A tryptophan set in a loop, with a glycine before it and a proline after it, is the most distinctive feature of this site. Its broad, flat, mostly nonpolar side chain offers a binder a large surface to lean on. The target is the N-acetyltransferase domain of GCN5-related N-acetyltransferase 2, chloroplastic, from *Arabidopsis thaliana*. The binder is a nanobody, a single antibody domain that grips mainly through three loops, CDR1 to CDR3. Every structure here, and every gain, loss or tie, is calculated by a model; none has been measured.

Target sequence: IIFSSGGEIDVYDLQGLCDKVGWPRRPLVKLAAALKNSYMVATLHSVMKSSSDSDSSEGGDGEKQQEKKLIGMARATSDHAFNATIWDVLVDPEYQGQGLGKALVEKLVRALLQRDIGNISLFADSQVVDFYQNLGFEADPEGIKGMFWYPK

Starting nanobody: QVQLQESGGGLVQPGGSLRLSCAASGRTSGIGAYSWFRQAPGKEREFVAVANVYTDKTFYADSVQGRFTVSRDDAKNTVYLQMNSLKPEDTAVYYCAIRRNSGFIIAGYYWGQGTQVTVSA

Computed backbone of the complex, before any changes:
């Protein structure tokens, strides 16, 4: 498993990961725009050699011939000064239970703090509130409420 | 909140078939995927299959590809797992899980209670 930050993400790979976690398909143009406009993007890749009974299946550049699969990501948007918000925390269901979501979020938080961003937020489903509290987030601090506009 | 109830587990001989069901009730709006996981004794819970509600795409773990099929009945808010050609290594507690559509909300899984599947001669 390889952690990366600041690298390019193939939007087709991201769309495939989103399909697997149960998100609706978002247009590739919008996915590309979201990634481009994110202050930070953290990714996880698995690295696998081709299955083979032969010990000599690879040449001297075995790492270039290794298959990499996008298995997780998280991103943050920011004004680059005061505020950042974490979005799209995804882990491939085949890789659940290994602390990978925690690692992605911790990496983003550390990087944001190193850039002197003081206000880091996210919007969490009730099922994961405890998870993020253990990472240092507080639900509804000071009675602050999220308000969402919906067209109808 | 959403509630999940699995059924259809049991004892079956190798090569046999079982069909698991998972009925969702309560707050069922916004479900983006139905997933199946399993946990064998002494092992970590592992992914088995997923059906994406929006794209109708399905994905399977390599160990069950070609033997298991996931399907949905949206009128009943129910997902099924058809398990064919069962092997002793398929013995586990099978869990239904859902993930809500949350492109703007960081979502987790909501889990069912599990149903035991035992494959033994």
């Amino acid at each position: 498993i390889i952690f990366s930050s600041g690298g390019e993400i193939d939007v087709y790979d991201l769309q495939g990961l989103c399909d697997k976690v149960g998100w609706p398909r978002r247009p590739l143009v919008k996915l590309a725009a979201a990634l481009k406009n994110s202050y930070m993007v953290a990714t996880l890749h698995s690295v696998m050699k081709s299955s083979s009974d032969s010990d000599s299946s690879e040449g001297g550049d075995g790492e270039k011939q290794q298959e990499k699969k996008l298995i997780g990501m998280a991103r943050a948007t920011s004004d680059h000064a005061f505020n950042a918000t974490i979005w799209d925390v995804l882990v491939d269901p085949e890789y659940q239970g290994q602390g990978l979501g925690k690692a992605l979020v911790e990496k983003l938080v550390r990087a944001l703090l190193q850039r002197d961003i003081g206000n880091i937020s996210l919007f969490a489903d009730s099922q994961v509130v405890d998870f993020y509290q253990n990472l240092g987030f507080e639900a509804d601090p000071e009675g602050i409420k999220g308000m969402f506009w919906y067209p109808k | 909140q959403v509630q999940l109830q699995e059924s259809g587990g049991g004892l079956v001989q190798p090569g046999g078939s079982l069909r698991l069901s998972c009925a969702a009730s309560g707050r069922t709006s916004g479900i983006g995927a139905y997933s199946w996981f399993r946990q064998a004794p002494g092992k970590e819970r592992e992914f088995v299959a997923v059906a994406n509600v929006y794209t109708d795409k399905t994905f399977y773990a390599d160990s069950v590809q070609g033997r298991f099929t996931v399907s949905r009945d949206d009128a009943k808010n129910t997902v099924y797992l058809q398990m064919n050609s069962l092997k002793p290594e398929d013995t586990a507690v099978y869990y239904c899980a859902i993930r809500r559509n949350s492109g703007f909300i960081i979502a987790g899984y909501y889990w069912g209670q599990g149903t035991q599947v035992t494959v033994s001669a």

Residues are counted in order along each chain shown, not by an antibody numbering scheme. The tryptophan is target Trp23, between Gly22 and Pro24. Nearby lie Asp19 and Lys20 on a helix, a nonpolar patch including Ile86, Val89, Leu122 and Tyr132, and the acidic Asp125. The starting nanobody is the first baseline. Its CDR2 covers the tryptophan loop and helix, while its CDR3 reaches the nonpolar patch and Asp125.

## Variant 1: I106R, G108K, Y110V

All three mutations fall in the binder's CDR3. In the baseline, Ile106 sits against target Ile86, Val89, Leu122 and Tyr132, and its backbone hydrogen-bonds with the backbones of Phe123 and Asp125. Gly108 only grazes Asp125 and Val128. Tyr110 hydrogen-bonds to Asp125 and also rests on Gln127.

The variant is predicted to weaken binding greatly, so the baseline stays. The model finds no reliable placement for the new side chains. A likely contributor is Arg106, which would bring charge to a nonpolar patch, but the three mutations are not separated.

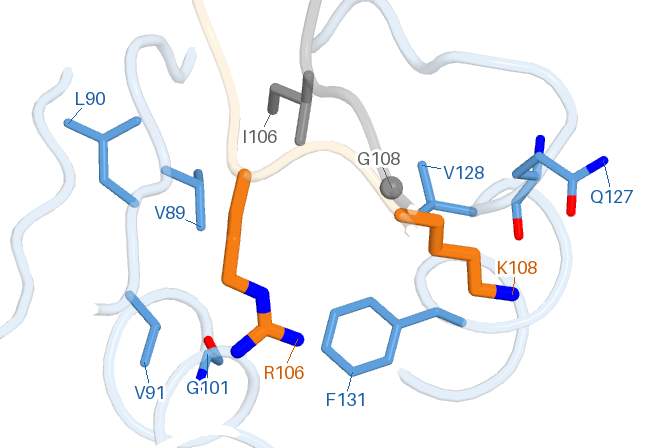
I106R and G108K in close-up, with the old side chains gray, the new ones orange, and target residues including Val89, Gln127 and Val128 blue; the variant is laid onto the earlier design's pose. In every panel, a dashed line is a polar contact in that particular model; the discussion ignores those that don't recur across predictions.

## Variant 2: Y54M, F59Y

Both mutations are in CDR2. Binder Tyr54 lies against target Trp23 and Pro24, and Phe59 covers Asp19 and Lys20. Y54M replaces an aromatic ring with a flexible chain; F59Y keeps the ring and adds a hydroxyl.

The predicted effect is strongly negative, and the baseline is unchanged. Neither new residue has a dependable modelled position. Losing the aromatic ring beside Trp23 may matter, though the pair cannot show which mutation does the harm.

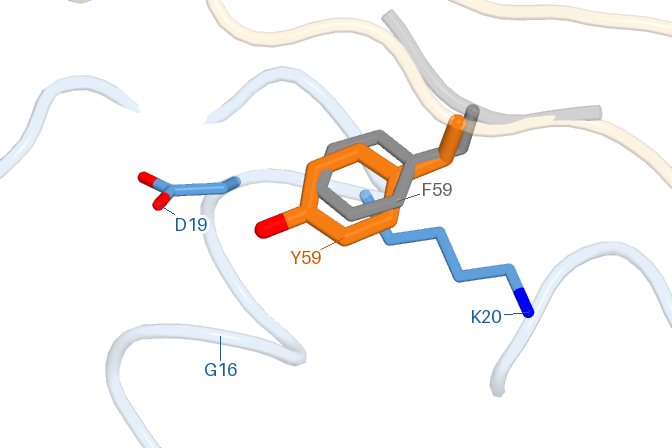
F59Y beside target residues Gly16, Asp19 and Lys20.

## Variant 3: F104R, I106L

Binder Phe104 makes only slight contact with target Trp87 and Phe123. Ile106 fills the nonpolar patch described above. One mutation introduces a long, charged side chain; the other rearranges a nonpolar one without changing its size much.

This variant is expected to enhance affinity, and it becomes the new baseline. Arg104 now reaches Phe148 and Tyr150. Leu106 keeps its backbone hydrogen bonds and most of its neighbors, touching Trp87 instead of Ile86. Nearby, Arg99 gains a hydrogen bond to the backbone of Val21, and Ile105 trades Ala124 for Phe123. The added reach to Phe148 and Tyr150 is a plausible reason, but the credit belongs to the pair.

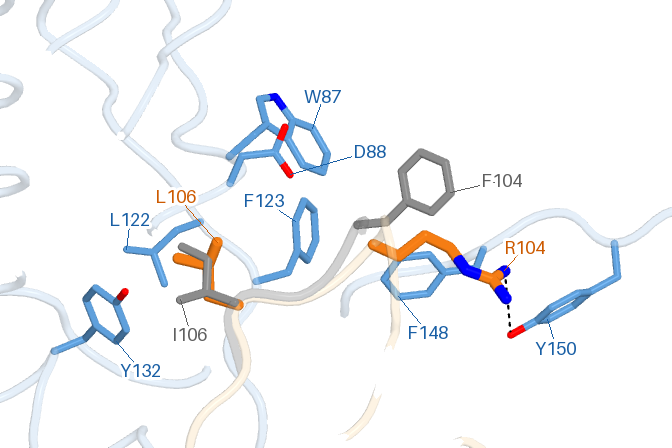
F104R and I106L near target residues Trp87, Leu122, Phe123, Tyr132, Phe148 and Tyr150.

## Variant 4: F59P, Y109H

Binder Phe59 again covers target Asp19 and Lys20, while Tyr109, in CDR3, rests on Gln96. Proline is smaller and rigid; histidine is a smaller, more polar ring than tyrosine.

The variant is predicted to weaken binding by a wide margin, leaving the baseline in place. The modelled interface is too uncertain to give contacts for either replacement. Pro59 would offer less surface to the helix, which may contribute, but the share owed to His109 is unknown.

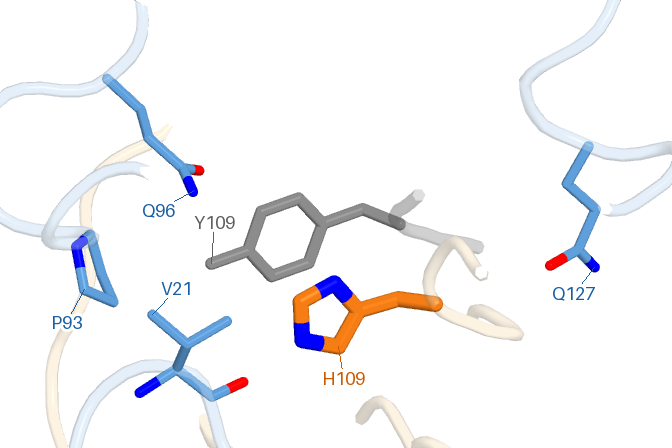
Y109H near target residues Val21, Pro93, Gln96 and Gln127.

## Variant 5: R100N, L106R

Binder Arg100 lies at the edge of contact with target Asp125. Leu106 occupies the patch formed by Trp87, Val89, Leu122 and Tyr132, with backbone hydrogen bonds to Phe123 and Asp125. One mutation removes a positive charge, and the other adds one.

A large drop in affinity is expected, and the baseline holds. No contacts can be assigned with confidence to Asn100 or Arg106. As with I106R, a charged side chain facing nonpolar neighbors is a reasonable suspect, again without isolation from its partner.

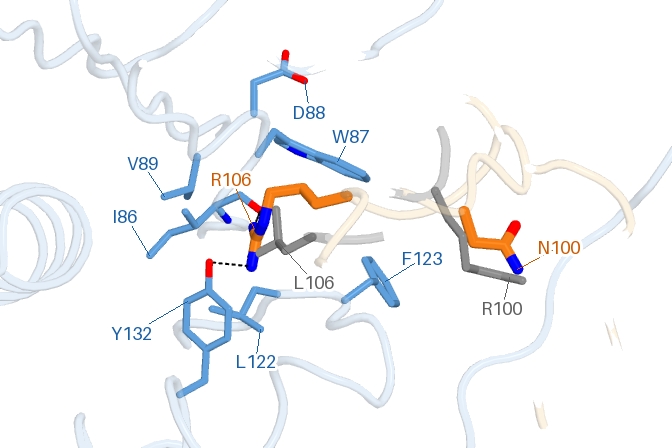
R100N and L106R, with target residues including Trp87, Val89, Leu122 and Tyr132.

## Variant 6: F59Y, N101L, S102W

Phe59 is in its usual place over target Asp19 and Lys20. In CDR3, binder Asn101 touches Trp23 and Pro24, and Ser102 just brushes Trp23. The mutations add a hydroxyl at 59, a nonpolar chain at 101 and a very large ring system at 102.

The predicted effect is negative, and large. The baseline remains. The model gives no trustworthy arrangement of the three residues, so contacts cannot explain the result. Crowding by Trp102 is possible, but no mutation can be singled out.

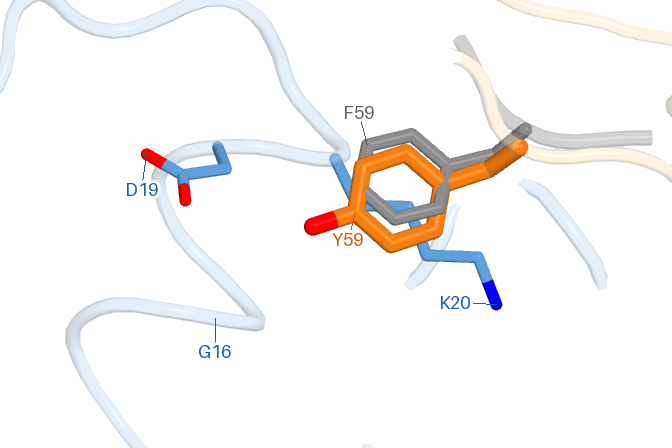
F59Y beside target residues Gly16, Asp19 and Lys20.

## Variant 7: N101Y

This single mutation replaces the small, polar Asn101, which touches target Trp23 and Pro24, with a large aromatic residue.

The variant is predicted to strengthen binding, and the baseline now carries Tyr101. The new side chain meets the same two target residues, while Arg99 loses its hydrogen bond to the backbone of Val21. The list of partners therefore does not explain the gain by itself. A likely reason is that tyrosine's ring offers Trp23 and Pro24 a broader surface than asparagine can.

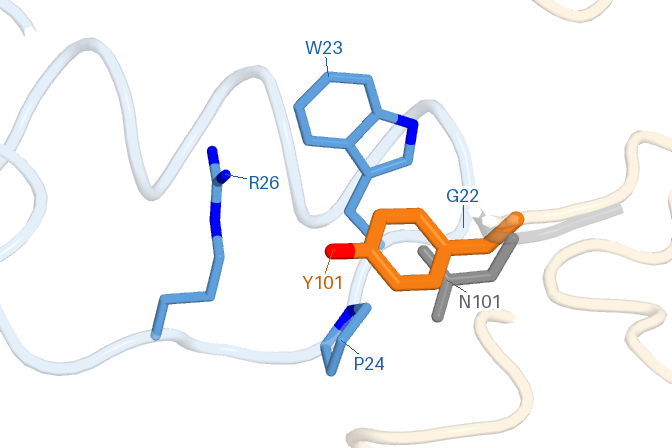
N101Y near target residues Gly22, Trp23, Pro24 and Arg26.

## Variant 8: R104V, I105R

In the current baseline, binder Arg104 rests on target Phe148, and Ile105 sits against Asp125. The mutations remove the positive charge at 104 and place one at 105.

The predicted change is negligible, so the baseline is kept. Val104 still touches Phe148 and adds Phe123, while Arg105 forms a salt bridge with Asp125. The new charge pairing brings no net predicted gain in this combination, and the contacts do not show what offsets it.

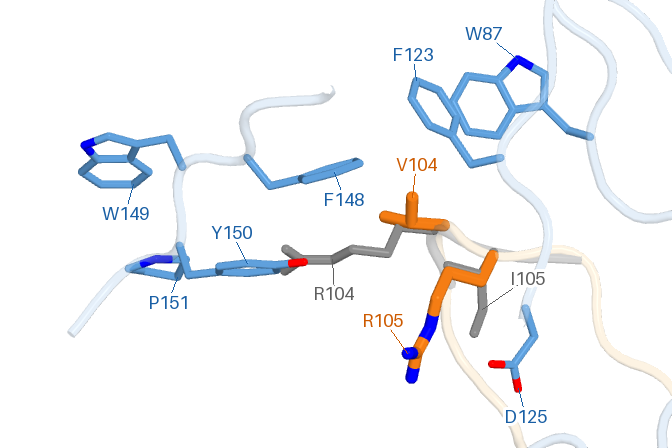
R104V and I105R near target residues Phe123, Asp125, Phe148 and Tyr150.

## Variant 9: R104I, L106I

Arg104 again starts against target Phe148. Leu106 starts on Trp87, Val89, Leu122 and Tyr132, with its backbone hydrogen bonds in place. Both positions receive isoleucine.

Affinity is expected to stay about level, and the baseline does not change. Ile104 touches Phe123 and Phe148. Ile106 keeps the backbone hydrogen bonds and exchanges Trp87 for Ile86, while Tyr110 gains a hydrogen bond to Ser126. The near tie probably reflects how well nonpolar contact is preserved.

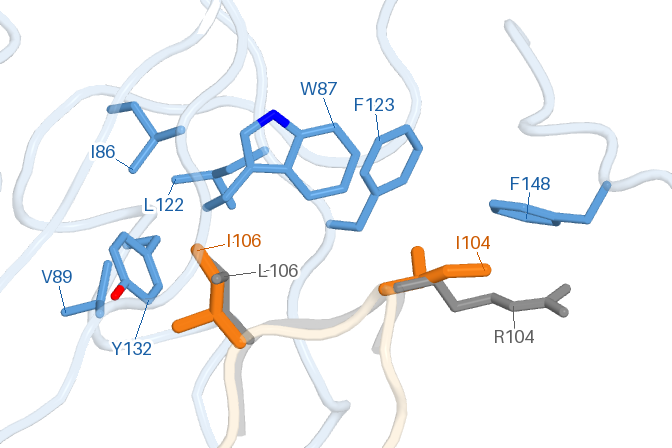
R104I and L106I, with target residues including Ile86, Trp87, Phe123 and Phe148.

## Variant 10: Y101D, G108L, Y109F

Binder Tyr101 lies on target Trp23 and Pro24. Gly108 barely reaches Val128. Tyr109 rests on Gln96, and its backbone hydrogen-bonds to Gln127. The mutations put a short, acidic residue at 101, bulk at 108, and a ring without its hydroxyl at 109.

The variant is predicted to weaken binding severely; the baseline stands. None of the replacements can be placed with confidence. Asp101 lacks the ring that met Trp23, a likely part of the loss, though the other two mutations may share it.

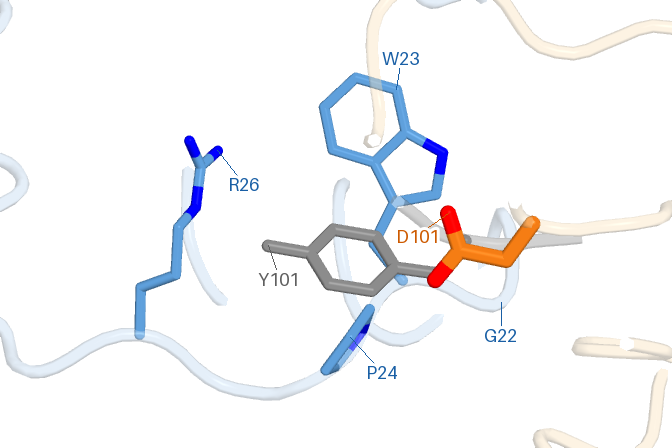
Y101D near target residues Gly22, Trp23, Pro24 and Arg26.

## Variant 11: G32N

Gly32, in the binder's CDR1, comes close to target Gly22 with almost no contact. Here it alone changes, gaining a polar side chain where there was none.

The mutation is expected to reduce affinity greatly, and the baseline keeps its glycine. Asn32 does touch Pro24, Ala33 reaches Gly22, and Arg99 reaches Trp23. But Tyr54 loses Trp23, Asn52 loses its packing against Gly22, and Phe37 loses Gln96. The added size probably disturbs neighbors that were already well placed.

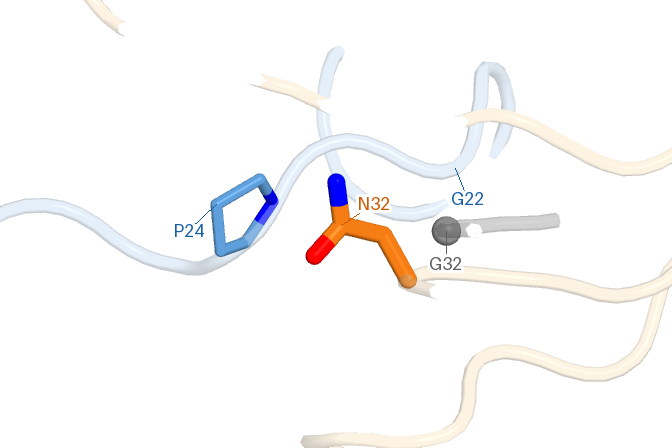
G32N beside target residues Gly22 and Pro24.

## Variant 12: N52I, T55W, Y109V

In CDR2, the side chain of binder Asn52 hydrogen-bonds to the backbones of target Asp19 and Trp23, and Thr55 lightly touches Asp19, Trp23 and Arg25. Tyr109 contacts Gln96 through its ring and Gln127 through its backbone. All three become nonpolar residues.

A large predicted loss of binding follows, with no change to the baseline. The model is unsure where the new residues would lie. Ile52 cannot make the side-chain hydrogen bonds of asparagine, a likely cost, but the effects of Trp55 and Val109 are mixed in.

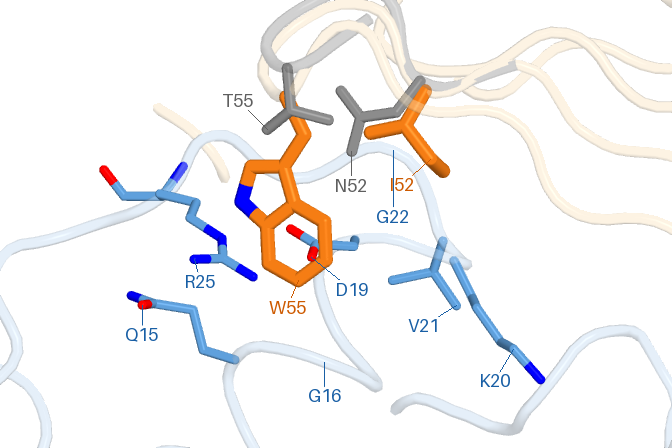
N52I and T55W near target residues including Asp19, Lys20, Gly22 and Arg25, with the variant laid onto the earlier design's pose.

## Variant 13: N52F

Now Asn52 changes alone. It begins with side-chain hydrogen bonds to the backbones of target Asp19 and Trp23, and it also packs against Asp19 and Gly22. Phenylalanine is larger and nonpolar.

The predicted effect is strongly negative, and the baseline retains Asn52. Phe52 has no reliable modelled contacts. Its side chain cannot replace the lost hydrogen bonds, which is the simplest explanation.

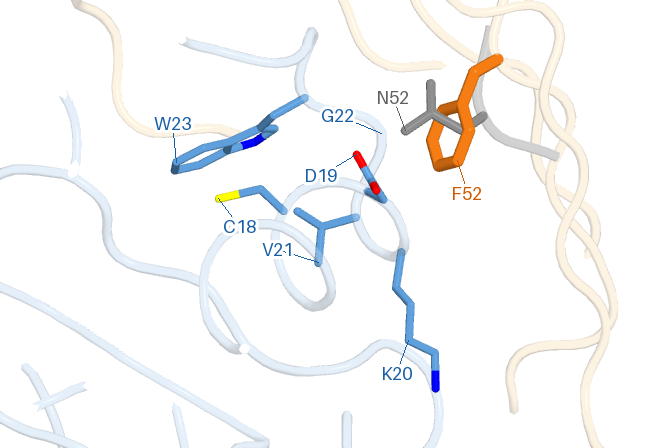
N52F near target residues Asp19, Lys20, Gly22 and Trp23.

## Variant 14: T55H, L106M

Binder Thr55 makes light contact with target Asp19, Trp23 and Arg25. Leu106 fills the nonpolar patch. Histidine brings a larger polar ring; methionine brings a longer, more flexible nonpolar chain.

The variant is expected to reduce affinity, and the baseline remains. His55 gains a hydrogen bond to Asp19 and also contacts Arg25. Met106 keeps its backbone hydrogen bonds but loses Leu122, and Arg99 loses a hydrogen bond to the backbone of Val89. These losses may outweigh the new bond, although the two mutations are not tested apart.

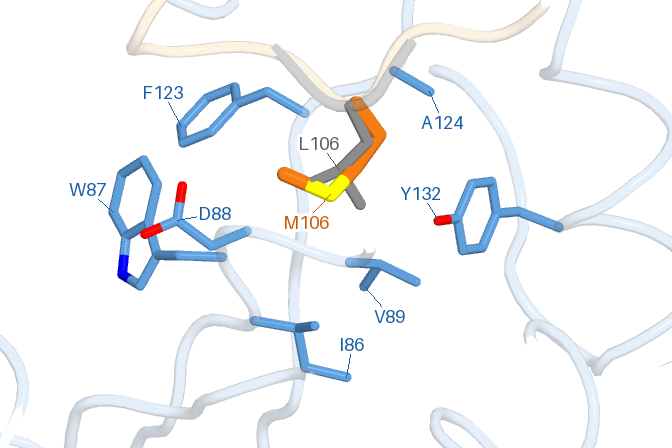
L106M near target residues including Trp87, Val89, Phe123 and Tyr132.

## Variant 15: I105Y, A107T, Y109N

Three CDR3 positions change. Binder Ile105 sits on target Asp125, Ala107 barely meets Asp125 and Val128, and Tyr109 contacts Gln96 while its backbone hydrogen-bonds to Gln127. The new residues are a larger aromatic, a small polar residue and a compact amide.

The variant is predicted to strengthen binding and becomes the baseline. Tyr105 spans Phe123, Ala124 and Asp125, Asn109 hydrogen-bonds to Gln96, and Arg27 gains a hydrogen bond to Ser126. Thr107 still makes only light contact. There are losses too: Phe37 leaves Gln96, Arg99 leaves Val21, and Tyr110 loses its hydrogen bond to Asp125. The wider contact of Tyr105 may help, but the gain belongs to the trio.

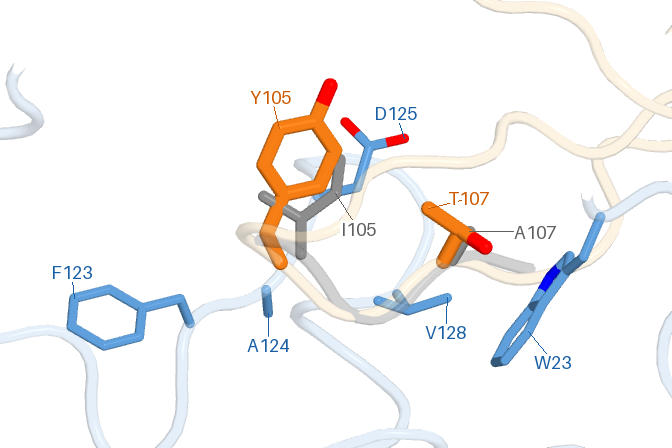
I105Y and A107T near target residues Trp23, Phe123, Ala124, Asp125 and Val128.

## Variant 16: T55N, R100N

Thr55 still touches target Asp19, Trp23 and Arg25 lightly. Binder Arg100 now forms a salt bridge with Asp125. Both positions become asparagine.

The predicted effect is negative, so the baseline stays. Asn55 gains a hydrogen bond to Asp19, but Asn100 only skims Asp125, and Arg27 loses its hydrogen bond to Ser126. Removing the positive charge opposite Asp125 is a likely cost, though T55N could also contribute.

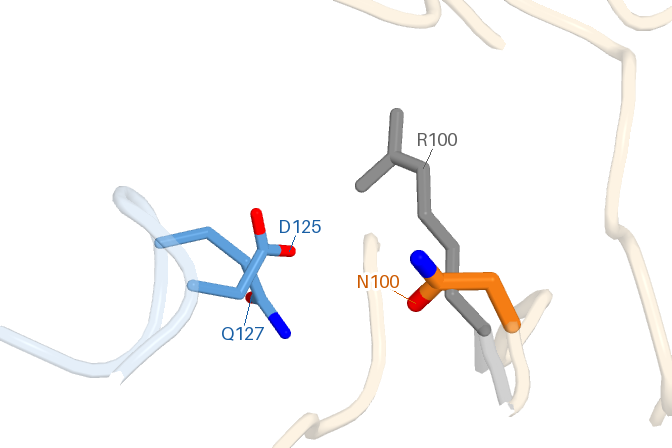
R100N near target residues Asp125 and Gln127.

## Variant 17: F59R, L106M, Y110S

Binder Phe59 covers target Asp19 and Lys20, Leu106 fills the nonpolar patch, and Tyr110 rests on Gln127. The mutations introduce a positive charge, a flexible nonpolar chain and a small polar residue.

This combination is predicted to weaken binding greatly, and the baseline is retained. Arg59 stays near Lys20, where like charges meet, and Lys57 loses its packing on Asp19. Met106 preserves the patch contacts, but Ser110 hardly reaches Gln127. Charge repulsion at Lys20 is a plausible factor among several.

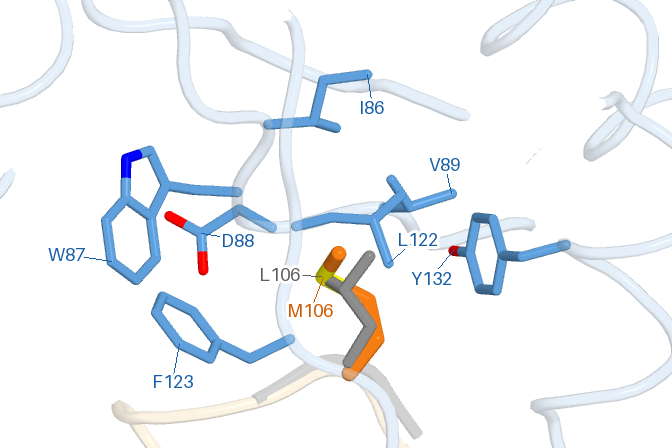
L106M near target residues including Ile86, Trp87, Leu122 and Tyr132.

## Variant 18: G32A, Y54R, Y101D

Gly32 lies close to target Gly22, while binder Tyr54 and Tyr101 both pack against Trp23 and Pro24. The mutations add a methyl group at 32 and replace both aromatic rings with charged side chains.

Affinity is expected to fall sharply, and the baseline is not replaced. Arg54 and Asp101 still touch Pro24, but both lose Trp23. Lys57 gains a salt bridge with Asp19, evidently without rescuing the prediction. Losing two aromatic contacts with Trp23 is the likeliest reason, with Ala32's share unknown.

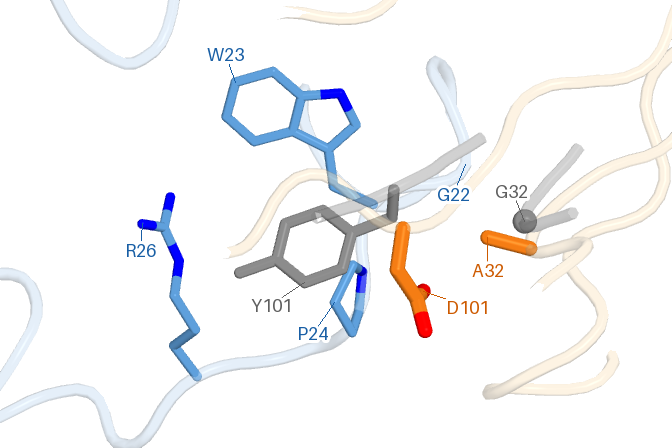
G32A and Y101D near target residues Gly22, Trp23, Pro24 and Arg26.

## What this target wants from a binder

The best design overall is variant 15, which carries F104R, I106L, N101Y, I105Y, A107T and Y109N. Its predicted improvement over the starting nanobody is large.

Final nanobody: QVQLQESGGGLVQPGGSLRLSCAASGRTSGIGAYSWFRQAPGKEREFVAVANVYTDKTFYADSVQGRFTVSRDDAKNTVYLQMNSLKPEDTAVYYCAIRRYSGRYLTGNYWGQGTQVTVSA

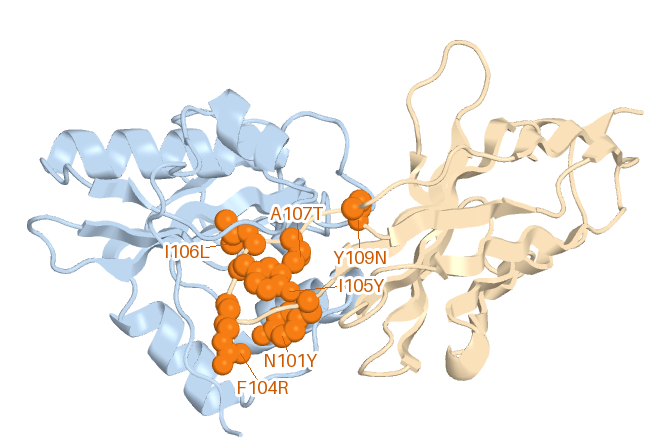
The whole final complex, with the target pale blue, the binder pale orange, and the side chains that differ from the start shown as orange spheres.

Around target Trp23 and Pro24, the predictions favor aromatic side chains. Tyr101 has the clearest support, because N101Y was tried alone; Tyr54 fits the same pattern, but its replacements always came with other mutations. Next to them, position 52 needs a side chain that can hydrogen-bond to the backbones of Asp19 and Trp23. Asparagine does this, and N52F alone is predicted to be very costly. Position 32 favors glycine: asparagine alone is strongly disfavored, and alanine appeared only in a losing combination.

Over Asp19 and Lys20, Phe59 is the safest choice. Tyrosine, proline and arginine all appeared in variants with large predicted losses, though never alone. Extra hydrogen bonds to Asp19 from position 55 did not bring a predicted gain in the combinations tried.

The patch around Val89, Leu122 and Tyr132 calls for a nonpolar side chain at 106. Leucine and isoleucine both suit it, methionine is less certain, and arginine is best avoided. Position 104 is more permissive: arginine, valine and isoleucine can all reach Phe148, with similar predicted results in the combinations tested.

Near Asp125, a positive charge at position 100 looks useful, and Arg27 also forms a salt bridge there in the final model. Tyr105 and Asn109 belong to a successful trio, so their separate values remain open. Overall, the predictions favor aromatic contact at Trp23, preserved hydrogen bonds at Asn52 and a nonpolar fit at 106, while warning against bulk at Gly32 and charge in the nonpolar patch.